The target is a DUF4178 domain-containing protein from Herbidospora.

Target sequence: MRLIAGLSDVVPLDSIYGVTDLGALDLPGEPGVWEIEWKQDEGPSWLTPGRNGLLMTQYGPGPFHLRYELWDADPGDPAERSWTGRVHFASGRLAAYTLDEENETYEEFDLGRAGAEWNVRVDWWSLREALRPEFAVHEVRGQVLRFRFWP

Starting minibinder sequence: GVSEDTKFTALDATENVSEDGKIWIYILDLKDKDGNKYVLTLTYVLDEEKRKFDPTLILTQIQ

Structure prediction before any mutation:
Amino acid sequence: MRLIAGLSDVVPLDSIYGVTDLGALDLPGEPGVWEIEWKQDEGPSWLTPGRNGLLMTQYGPGPFHLRYELWDADPGDPAERSWTGRVHFASGRLAAYTLDEENETYEEFDLGRAGAEWNVRVDWWSLREALRPEFAVHEVRGQVLRFRFWP
Amino acid sequence: GVSEDTKFTALDATENVSEDGKIWIYILDLKDKDGNKYVLTLTYVLDEEKRKFDPTLILTQIQ
Repeated sequence: MRLIAGLSDVVPLDSIYGVTDLGALDLPGEPGVWEIEWKQDEGPSWLTPGRNGLLMTQYGPGPFHLRYELWDADPGDPAERSWTGRVHFASGRLAAYTLDEENETYEEFDLGRAGAEWNVRVDWWSLREALRPEFAVHEVRGQVLRFRFWP
Repeated sequence: GVSEDTKFTALDATENVSEDGKIWIYILDLKDKDGNKYVLTLTYVLDEEKRKFDPTLILTQIQ
């Protein structure tokens, strides 16, 4: 397996609503991040995966550091808190979404294919796994979310 | 004395999160550049109205 593309982003908040397909917002009949058609049966208690998105259902002390990676095959190596499943993305152009920010634009990650179903792994770890080698007391917080995609 | 800018290295870290995700507790065993040892307890409690975690920090020197 090979890493094809990667992107890092930061949400400086104690919550993130999730990751959404930006192109789906302009497509008739495609659910957006606010649609109630999200399916909770497939996710862990902290994540609701659905068509065109991945909804975070649990808050955590921020900031949230996001990592997106496109792989040609299953990269393995899940974190202790992890979910793996399949998600359809109408445009494949993904970004973080929040309800608490004043129209800030987060970085777009492009899967490179529209109208496709992807294998997705979401890993979530926090302070214990993300500590810097040297830090001040006020720097001790943060969450990391890694979103990995492969055909 | 310990100041706001004092830098630490973590020797060990534990995380406990309540079942509802509203309370996060970190306990860290720390060392400064001089080899002094500390325990830092960080407690984050969700203020649901503000959708923000309110931190409480307790730093105790043990060596």

All structures and binding effects described here are predicted by computer, and none is measured in a laboratory.

For leucine 28 to isoleucine, predicted binding to the target is lower. In the parent, the best design so far, Leu28 sits on the binder's second strand and rests against the target's Leu131. The variant has no reliable modelled pose. Isoleucine is just as hydrophobic but branches closer to the backbone, so shape may matter here.

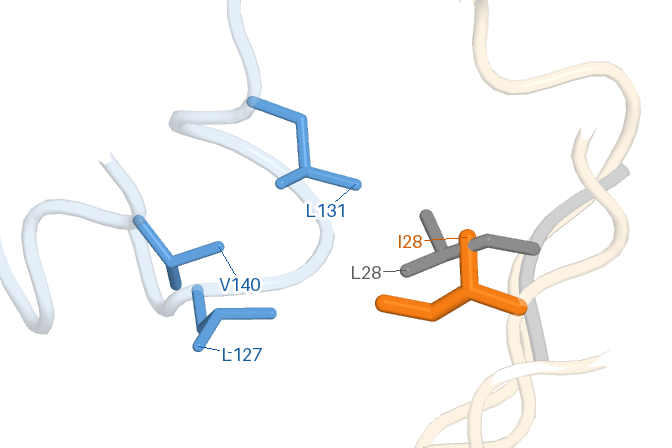
Leucine 28 to isoleucine near target Leu127, Leu131 and Val140, with the old side chain gray, the new one orange and target residues blue. Only one of the repeated predictions is pictured each time, with dashes for its possible hydrogen bonds; the text follows the consensus of the predictions, so the two can differ.

With leucine 42 changed to tyrosine, the binder is expected to hold the target less tightly. Leu42, on the third strand, meets the target's Val140, whereas the variant cannot be placed with confidence. A larger ring with a polar tip may fit poorly against this nonpolar neighbor.

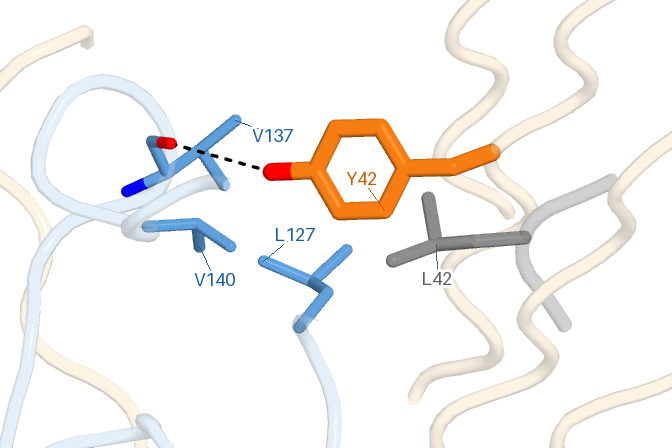
Leucine 42 to tyrosine, with target Leu127, Val137 and Val140.

Glutamate 15 to phenylalanine is expected to weaken the complex greatly. On the first strand, Glu15 forms a salt bridge with the target's Arg81 and a hydrogen bond with its Ser126. A phenyl ring can make neither, which may be why no dependable pose emerges.

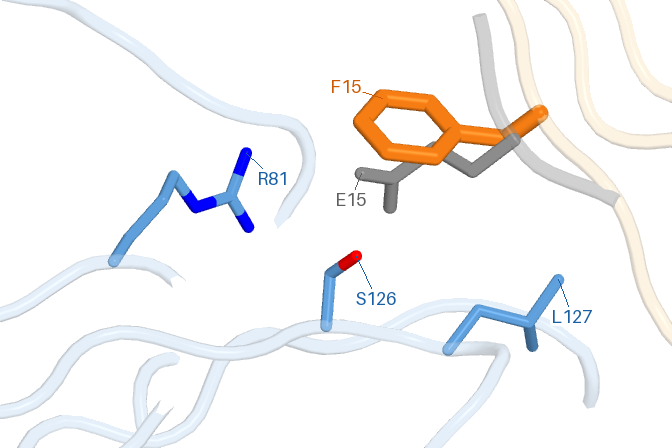
Glutamate 15 to phenylalanine, overlaid on the parent's pose, with target Arg81, Ser126 and Leu127.

The lysine 52 to arginine variant looks, in the model, like neither a better nor a worse binder than the parent. Both side chains are positive, and both only graze the target's Asp14 from the fourth strand. Next door, the binder's Arg51 trades its contact with target Tyr59 for a hydrogen bond to target Tyr17. The parent stays.

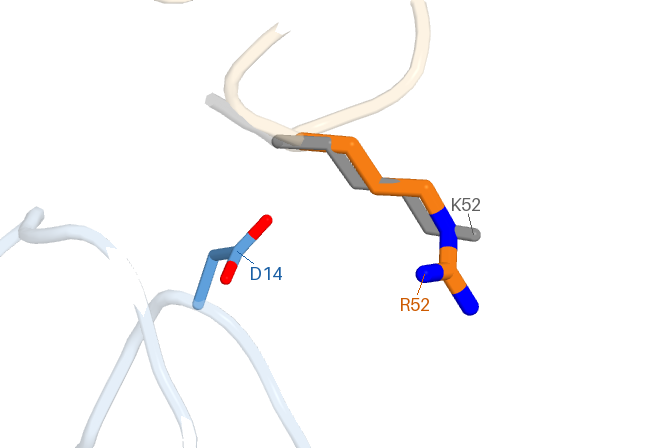
Lysine 52 to arginine, with target Asp14.

Phenylalanine 53 to alanine is predicted to weaken binding. This fourth-strand residue lies against the target's Asp14, Tyr59, Gly60 and Pro61, and its backbone hydrogen-bonds to Asp14. The variant's placement is uncertain, plausibly because a methyl group cannot cover the surface that the ring does.

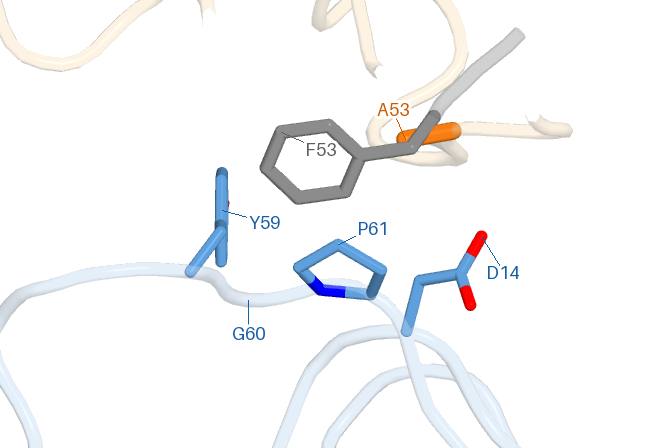
Phenylalanine 53 to alanine, overlaid on the parent's pose, with target Asp14, Tyr59, Gly60 and Pro61.

According to the prediction, arginine 51 to phenylalanine makes the binder much worse at holding the target. Arg51, also on the fourth strand, leans on the target's Tyr59. The substitution removes charge and flexibility and leaves no trustworthy pose, but that contact alone does not explain so large a loss.

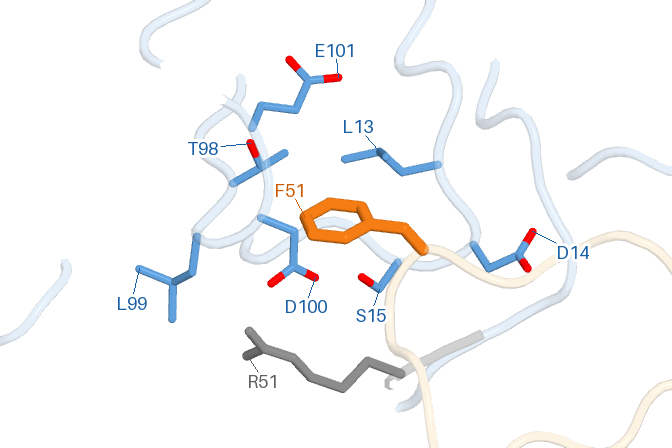
Arginine 51 to phenylalanine, overlaid on the parent's pose, with target Leu13 to Ser15 and Thr98 to Glu101.

For leucine 57 to lysine, computed binding is higher. From the fourth strand, leucine offers only a nonpolar contact with the target's Val137. Lysine lies along the target's Val140 and hydrogen-bonds to the backbone of Val137, His138 and Val140. Carbonyl oxygens near the end of a helix are good partners for a positive amino group, and these bonds probably outweigh the loss of packing between binder Ala13 and target Arg128. This variant becomes the parent.

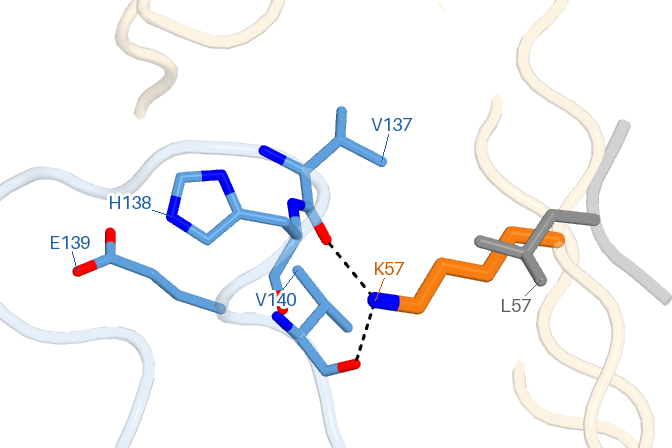
Leucine 57 to lysine, with the old binder overlaid on the new pose and target Val137, His138, Glu139 and Val140.

Following proline 55 to phenylalanine, the binder is predicted to bind far less tightly. Neither residue at this fourth-strand position touches the target consistently. The binder's Leu42 and Lys57 even gain contacts, with target Leu127 and Val137 respectively, so the contacts do not account for the result. Proline's rigidity may help shape the binder itself.

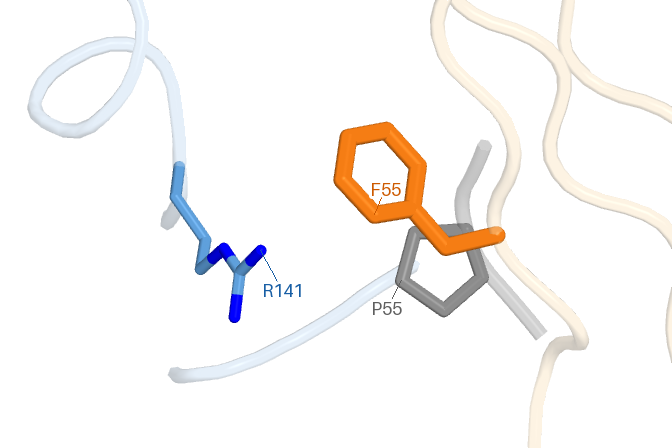
Proline 55 to phenylalanine, with the old binder overlaid on the new pose and target Arg141.

Leucine 28 to isoleucine, now made alongside Lys57, is expected to weaken the complex severely. In this parent, Leu28 only brushes the target's Leu127, Leu131 and Val140, yet the variant again lacks a reliable pose. Such light contact suggests that leucine may also matter for the binder's own packing.

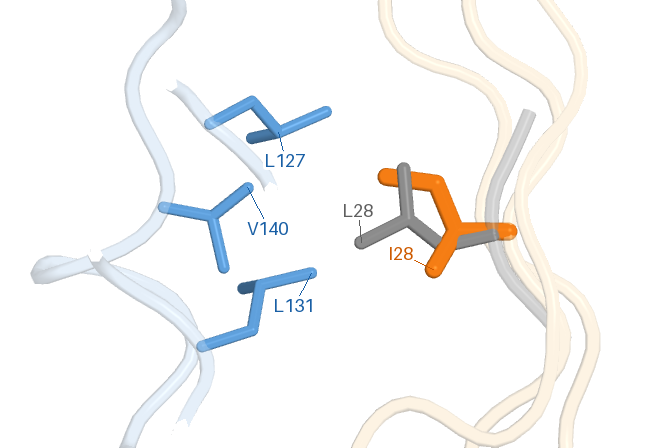
Leucine 28 to isoleucine, overlaid on the parent's pose, with target Leu127, Leu131 and Val140.

The phenylalanine 53 to glutamate variant looks like a far worse binder in the prediction. In the current parent, Phe53 has different partners than at the start: its backbone pairs with that of the target's Val10, and it nestles against target Val11, Pro12 and Pro63. Glutamate keeps no stable contact, probably because a charge suits this nonpolar patch poorly. The binder shifts, and new contacts, including a salt bridge from its Asp54 to target Arg141, do not compensate.

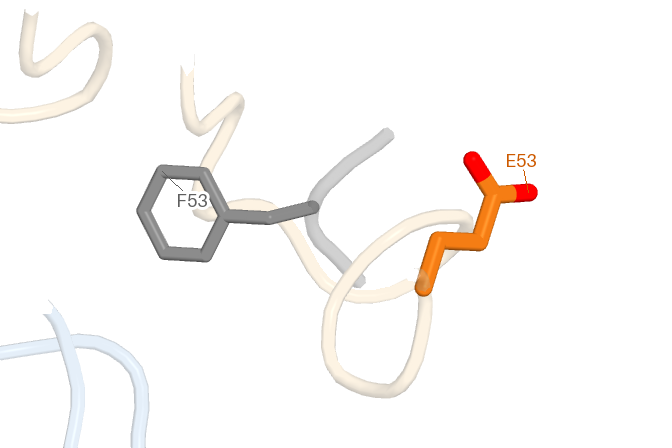
Phenylalanine 53 to glutamate, with the old binder overlaid on the new pose and no target residue close enough to draw.

Glutamate 4 to arginine is predicted to weaken binding. In the loop at the binder's N-terminus, Glu4 hardly reaches the target's Ala136 and His138. Arg4 settles against His138 and adds a hydrogen bond involving the backbone, while binder Tyr26 and Lys52 pick up target Pro63 and Val11 respectively. These gains leave the decline unexplained, and show that added contacts need not improve a design.

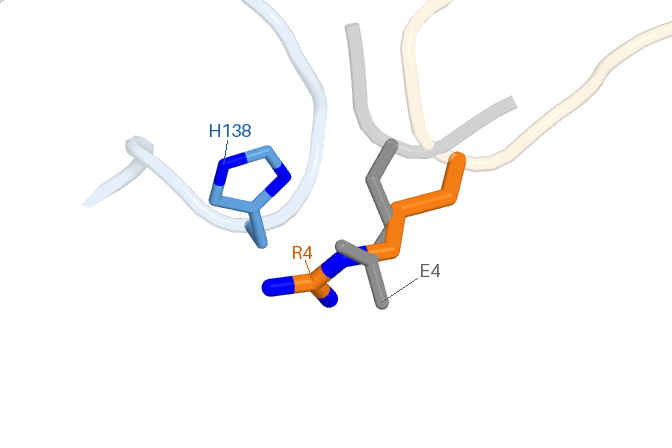
Glutamate 4 to arginine, with the old binder overlaid on the new pose and target His138.

According to the prediction, tyrosine 44 to lysine makes the binder much worse at holding the target. From the third strand, Tyr44 fits against the target's Val10, Pro63 and His65, and hydrogen-bonds to His65 and the backbone of Gly142. Lysine touches only target Leu13, and the binder moves. A flexible, charged chain seems unable to replace a flat ring with a hydroxyl.

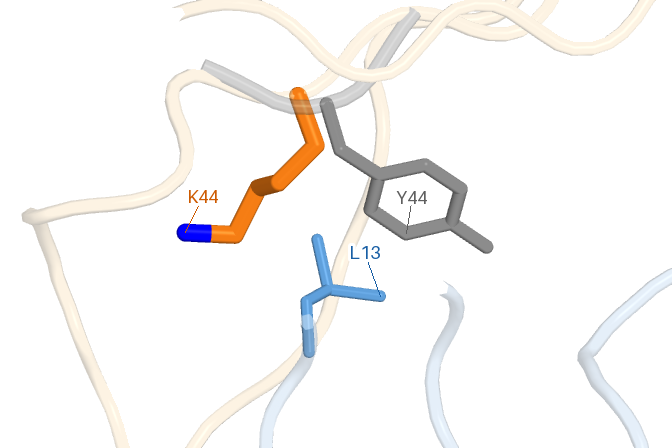
Tyrosine 44 to lysine, with the old binder overlaid on the new pose and target Leu13.

For lysine 57 to phenylalanine, predicted binding is much lower. Like the original leucine, the ring contacts the target's Val137 but cannot donate hydrogen bonds to the nearby backbone. Binder Glu15 gains a salt bridge to target Arg81, and Tyr44 a hydrogen bond to the backbone of target Val140, but these apparently cannot replace the lysine's bonds.

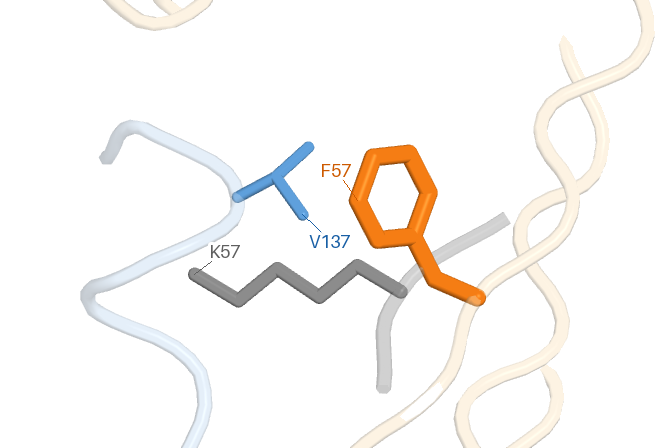
Lysine 57 to phenylalanine, with the old binder overlaid on the new pose and target Val137.

Following alanine 13 to isoleucine, the binder is expected to bind more tightly. On the first strand, Ala13 makes only a backbone hydrogen bond with the target's Arg128. Isoleucine instead presses against both Leu127 and Arg128 in a target helix. The larger side chain likely buries nonpolar surface that alanine cannot reach, and its branching suits a strand. This variant becomes the parent, carrying Ile13 and Lys57.

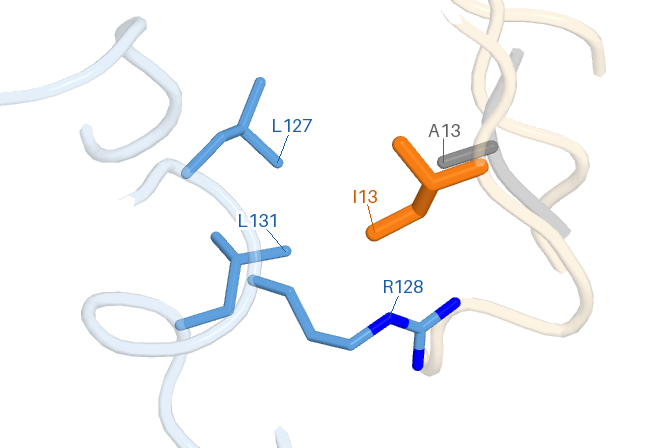
Alanine 13 to isoleucine, with target Leu127, Arg128 and Leu131.

Alanine 10 to valine is expected to weaken the complex greatly. Ala10, on the same strand, sits against the target's Phe135. Valine keeps that contact and reaches target Leu131, but the pose changes: binder Leu40, Leu42 and Tyr44 lose target Val140, Arg141 and Val10 respectively. The extra bulk may pry the two surfaces apart.

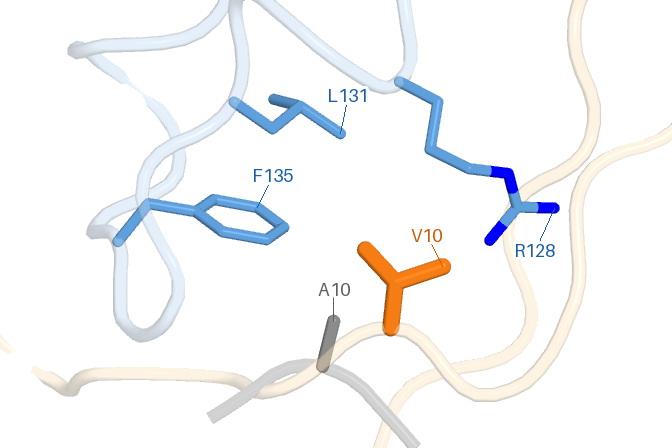
Alanine 10 to valine, with target Arg128, Leu131 and Phe135.

The lysine 7 to proline variant looks like a far worse binder in the model. Lys7 lies against the target's Phe135 from the N-terminal loop, and the variant has no convincing pose. Proline shortens the side chain and restricts the backbone, which might disturb the pairing of the binder's neighboring Phe8 with Phe135.

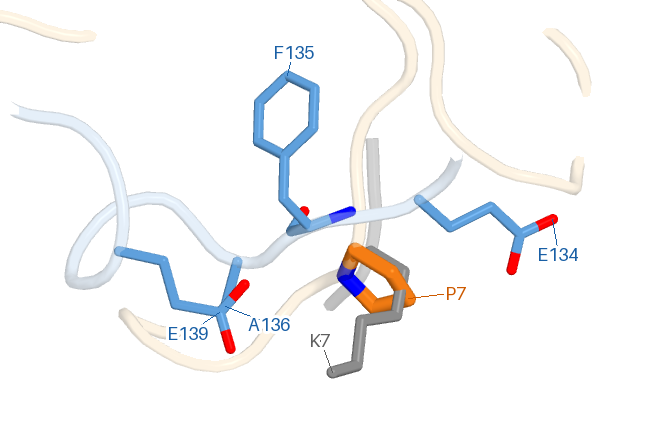
Lysine 7 to proline, overlaid on the parent's pose, with target Glu134, Phe135, Ala136 and Glu139.

Phenylalanine 53 to isoleucine is predicted to weaken binding sharply. Of the ring's target partners, Val10, Val11, Pro12 and Pro63, isoleucine keeps only Pro12, and the backbone pairing with Val10 disappears. Binder Trp24, Leu40 and Leu42 also lose contacts, while Asp12, Glu15 and Tyr26 gain some. Taken with alanine and glutamate, this suggests that the site needs the breadth of a ring as well as hydrophobicity.

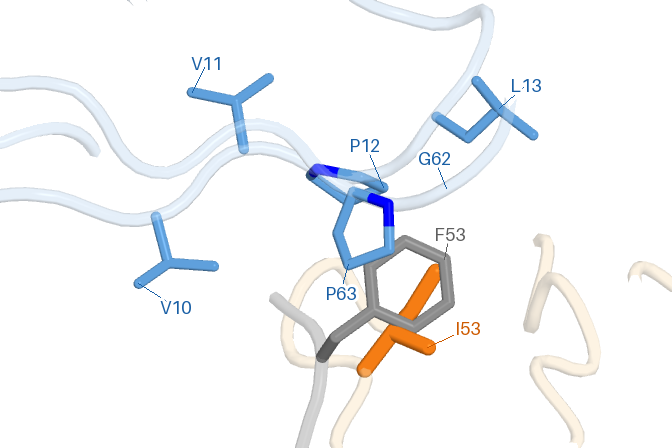
Phenylalanine 53 to isoleucine, with target Val10, Val11, Pro12, Leu13, Gly62 and Pro63.

According to the prediction, lysine 57 to alanine makes the binder much worse at holding the target. Alanine has no lasting contact where lysine bonds to the backbone of target Val137, His138 and Val140. Binder Glu4 gains a hydrogen bond with His138, but Leu40, Leu42 and Tyr44 each lose a partner. Lysine's reach and amino group appear to steady the surrounding interface.

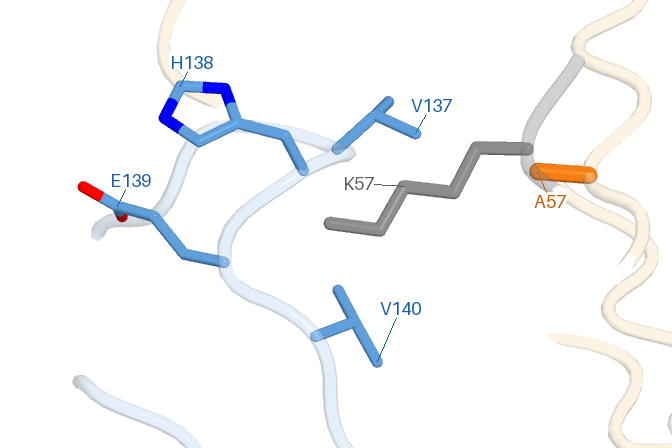
Lysine 57 to alanine, with target Val137, His138, Glu139 and Val140.

For tyrosine 44 to asparagine, computed binding is much lower. Asparagine touches only the target's Pro63, giving up Val10, His65 and Gly142. Binder Lys52 also loses its packing with target Asp9, Phe53 its backbone pairing with Val10, and Lys57 its bond to His138. As with lysine here, polarity alone seems insufficient without the ring.

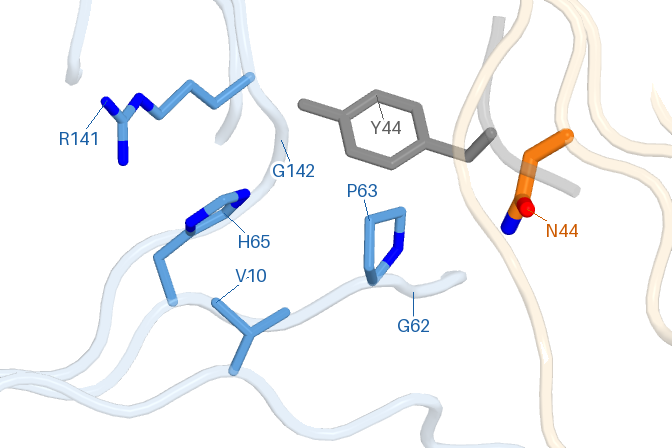
Tyrosine 44 to asparagine, with target Val10, Gly62, Pro63, His65, Arg141 and Gly142.

The best design overall combines leucine 57 to lysine with alanine 13 to isoleucine. It is predicted to bind far better than the starting design, with a confidently modelled interface.

Final sequence: GVSEDTKFTALDITENVSEDGKIWIYILDLKDKDGNKYVLTLTYVLDEEKRKFDPTKILTQIQ

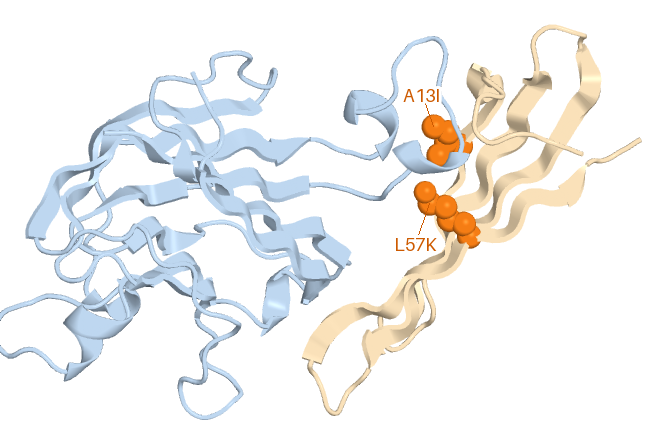
The final complex, with the target pale blue, the binder pale orange and the side chains that differ from the start as orange spheres.

Against this target, the predictions favor aromatic anchors at binder positions 53 and 44. Phe53 covers the target's Val10 to Pro12 and Pro63, while Tyr44 combines packing with hydrogen bonds to His65 and Gly142. They favor a long, positive hydrogen-bond donor at 57, facing the target backbone around Val137 to Val140, and a branched hydrophobic residue at 13, against Leu127 and Arg128. Position 10 does better small, where it joins binder Lys7, Phe8 and Leu30 around the target's Phe135. Leucine is preferred at 28 and 42, beside target Val140 and Arg141, and arginine at 51, which ends up in a salt bridge with target Glu104.

The predictions argue against removing either aromatic anchor, making 57 nonpolar, adding bulk at 10 or 42, placing proline at 7 or arginine at 4, and putting phenylalanine at 15, 51 or 55. Added contacts are favored only where they leave the existing anchors in place, and even then they guarantee no gain.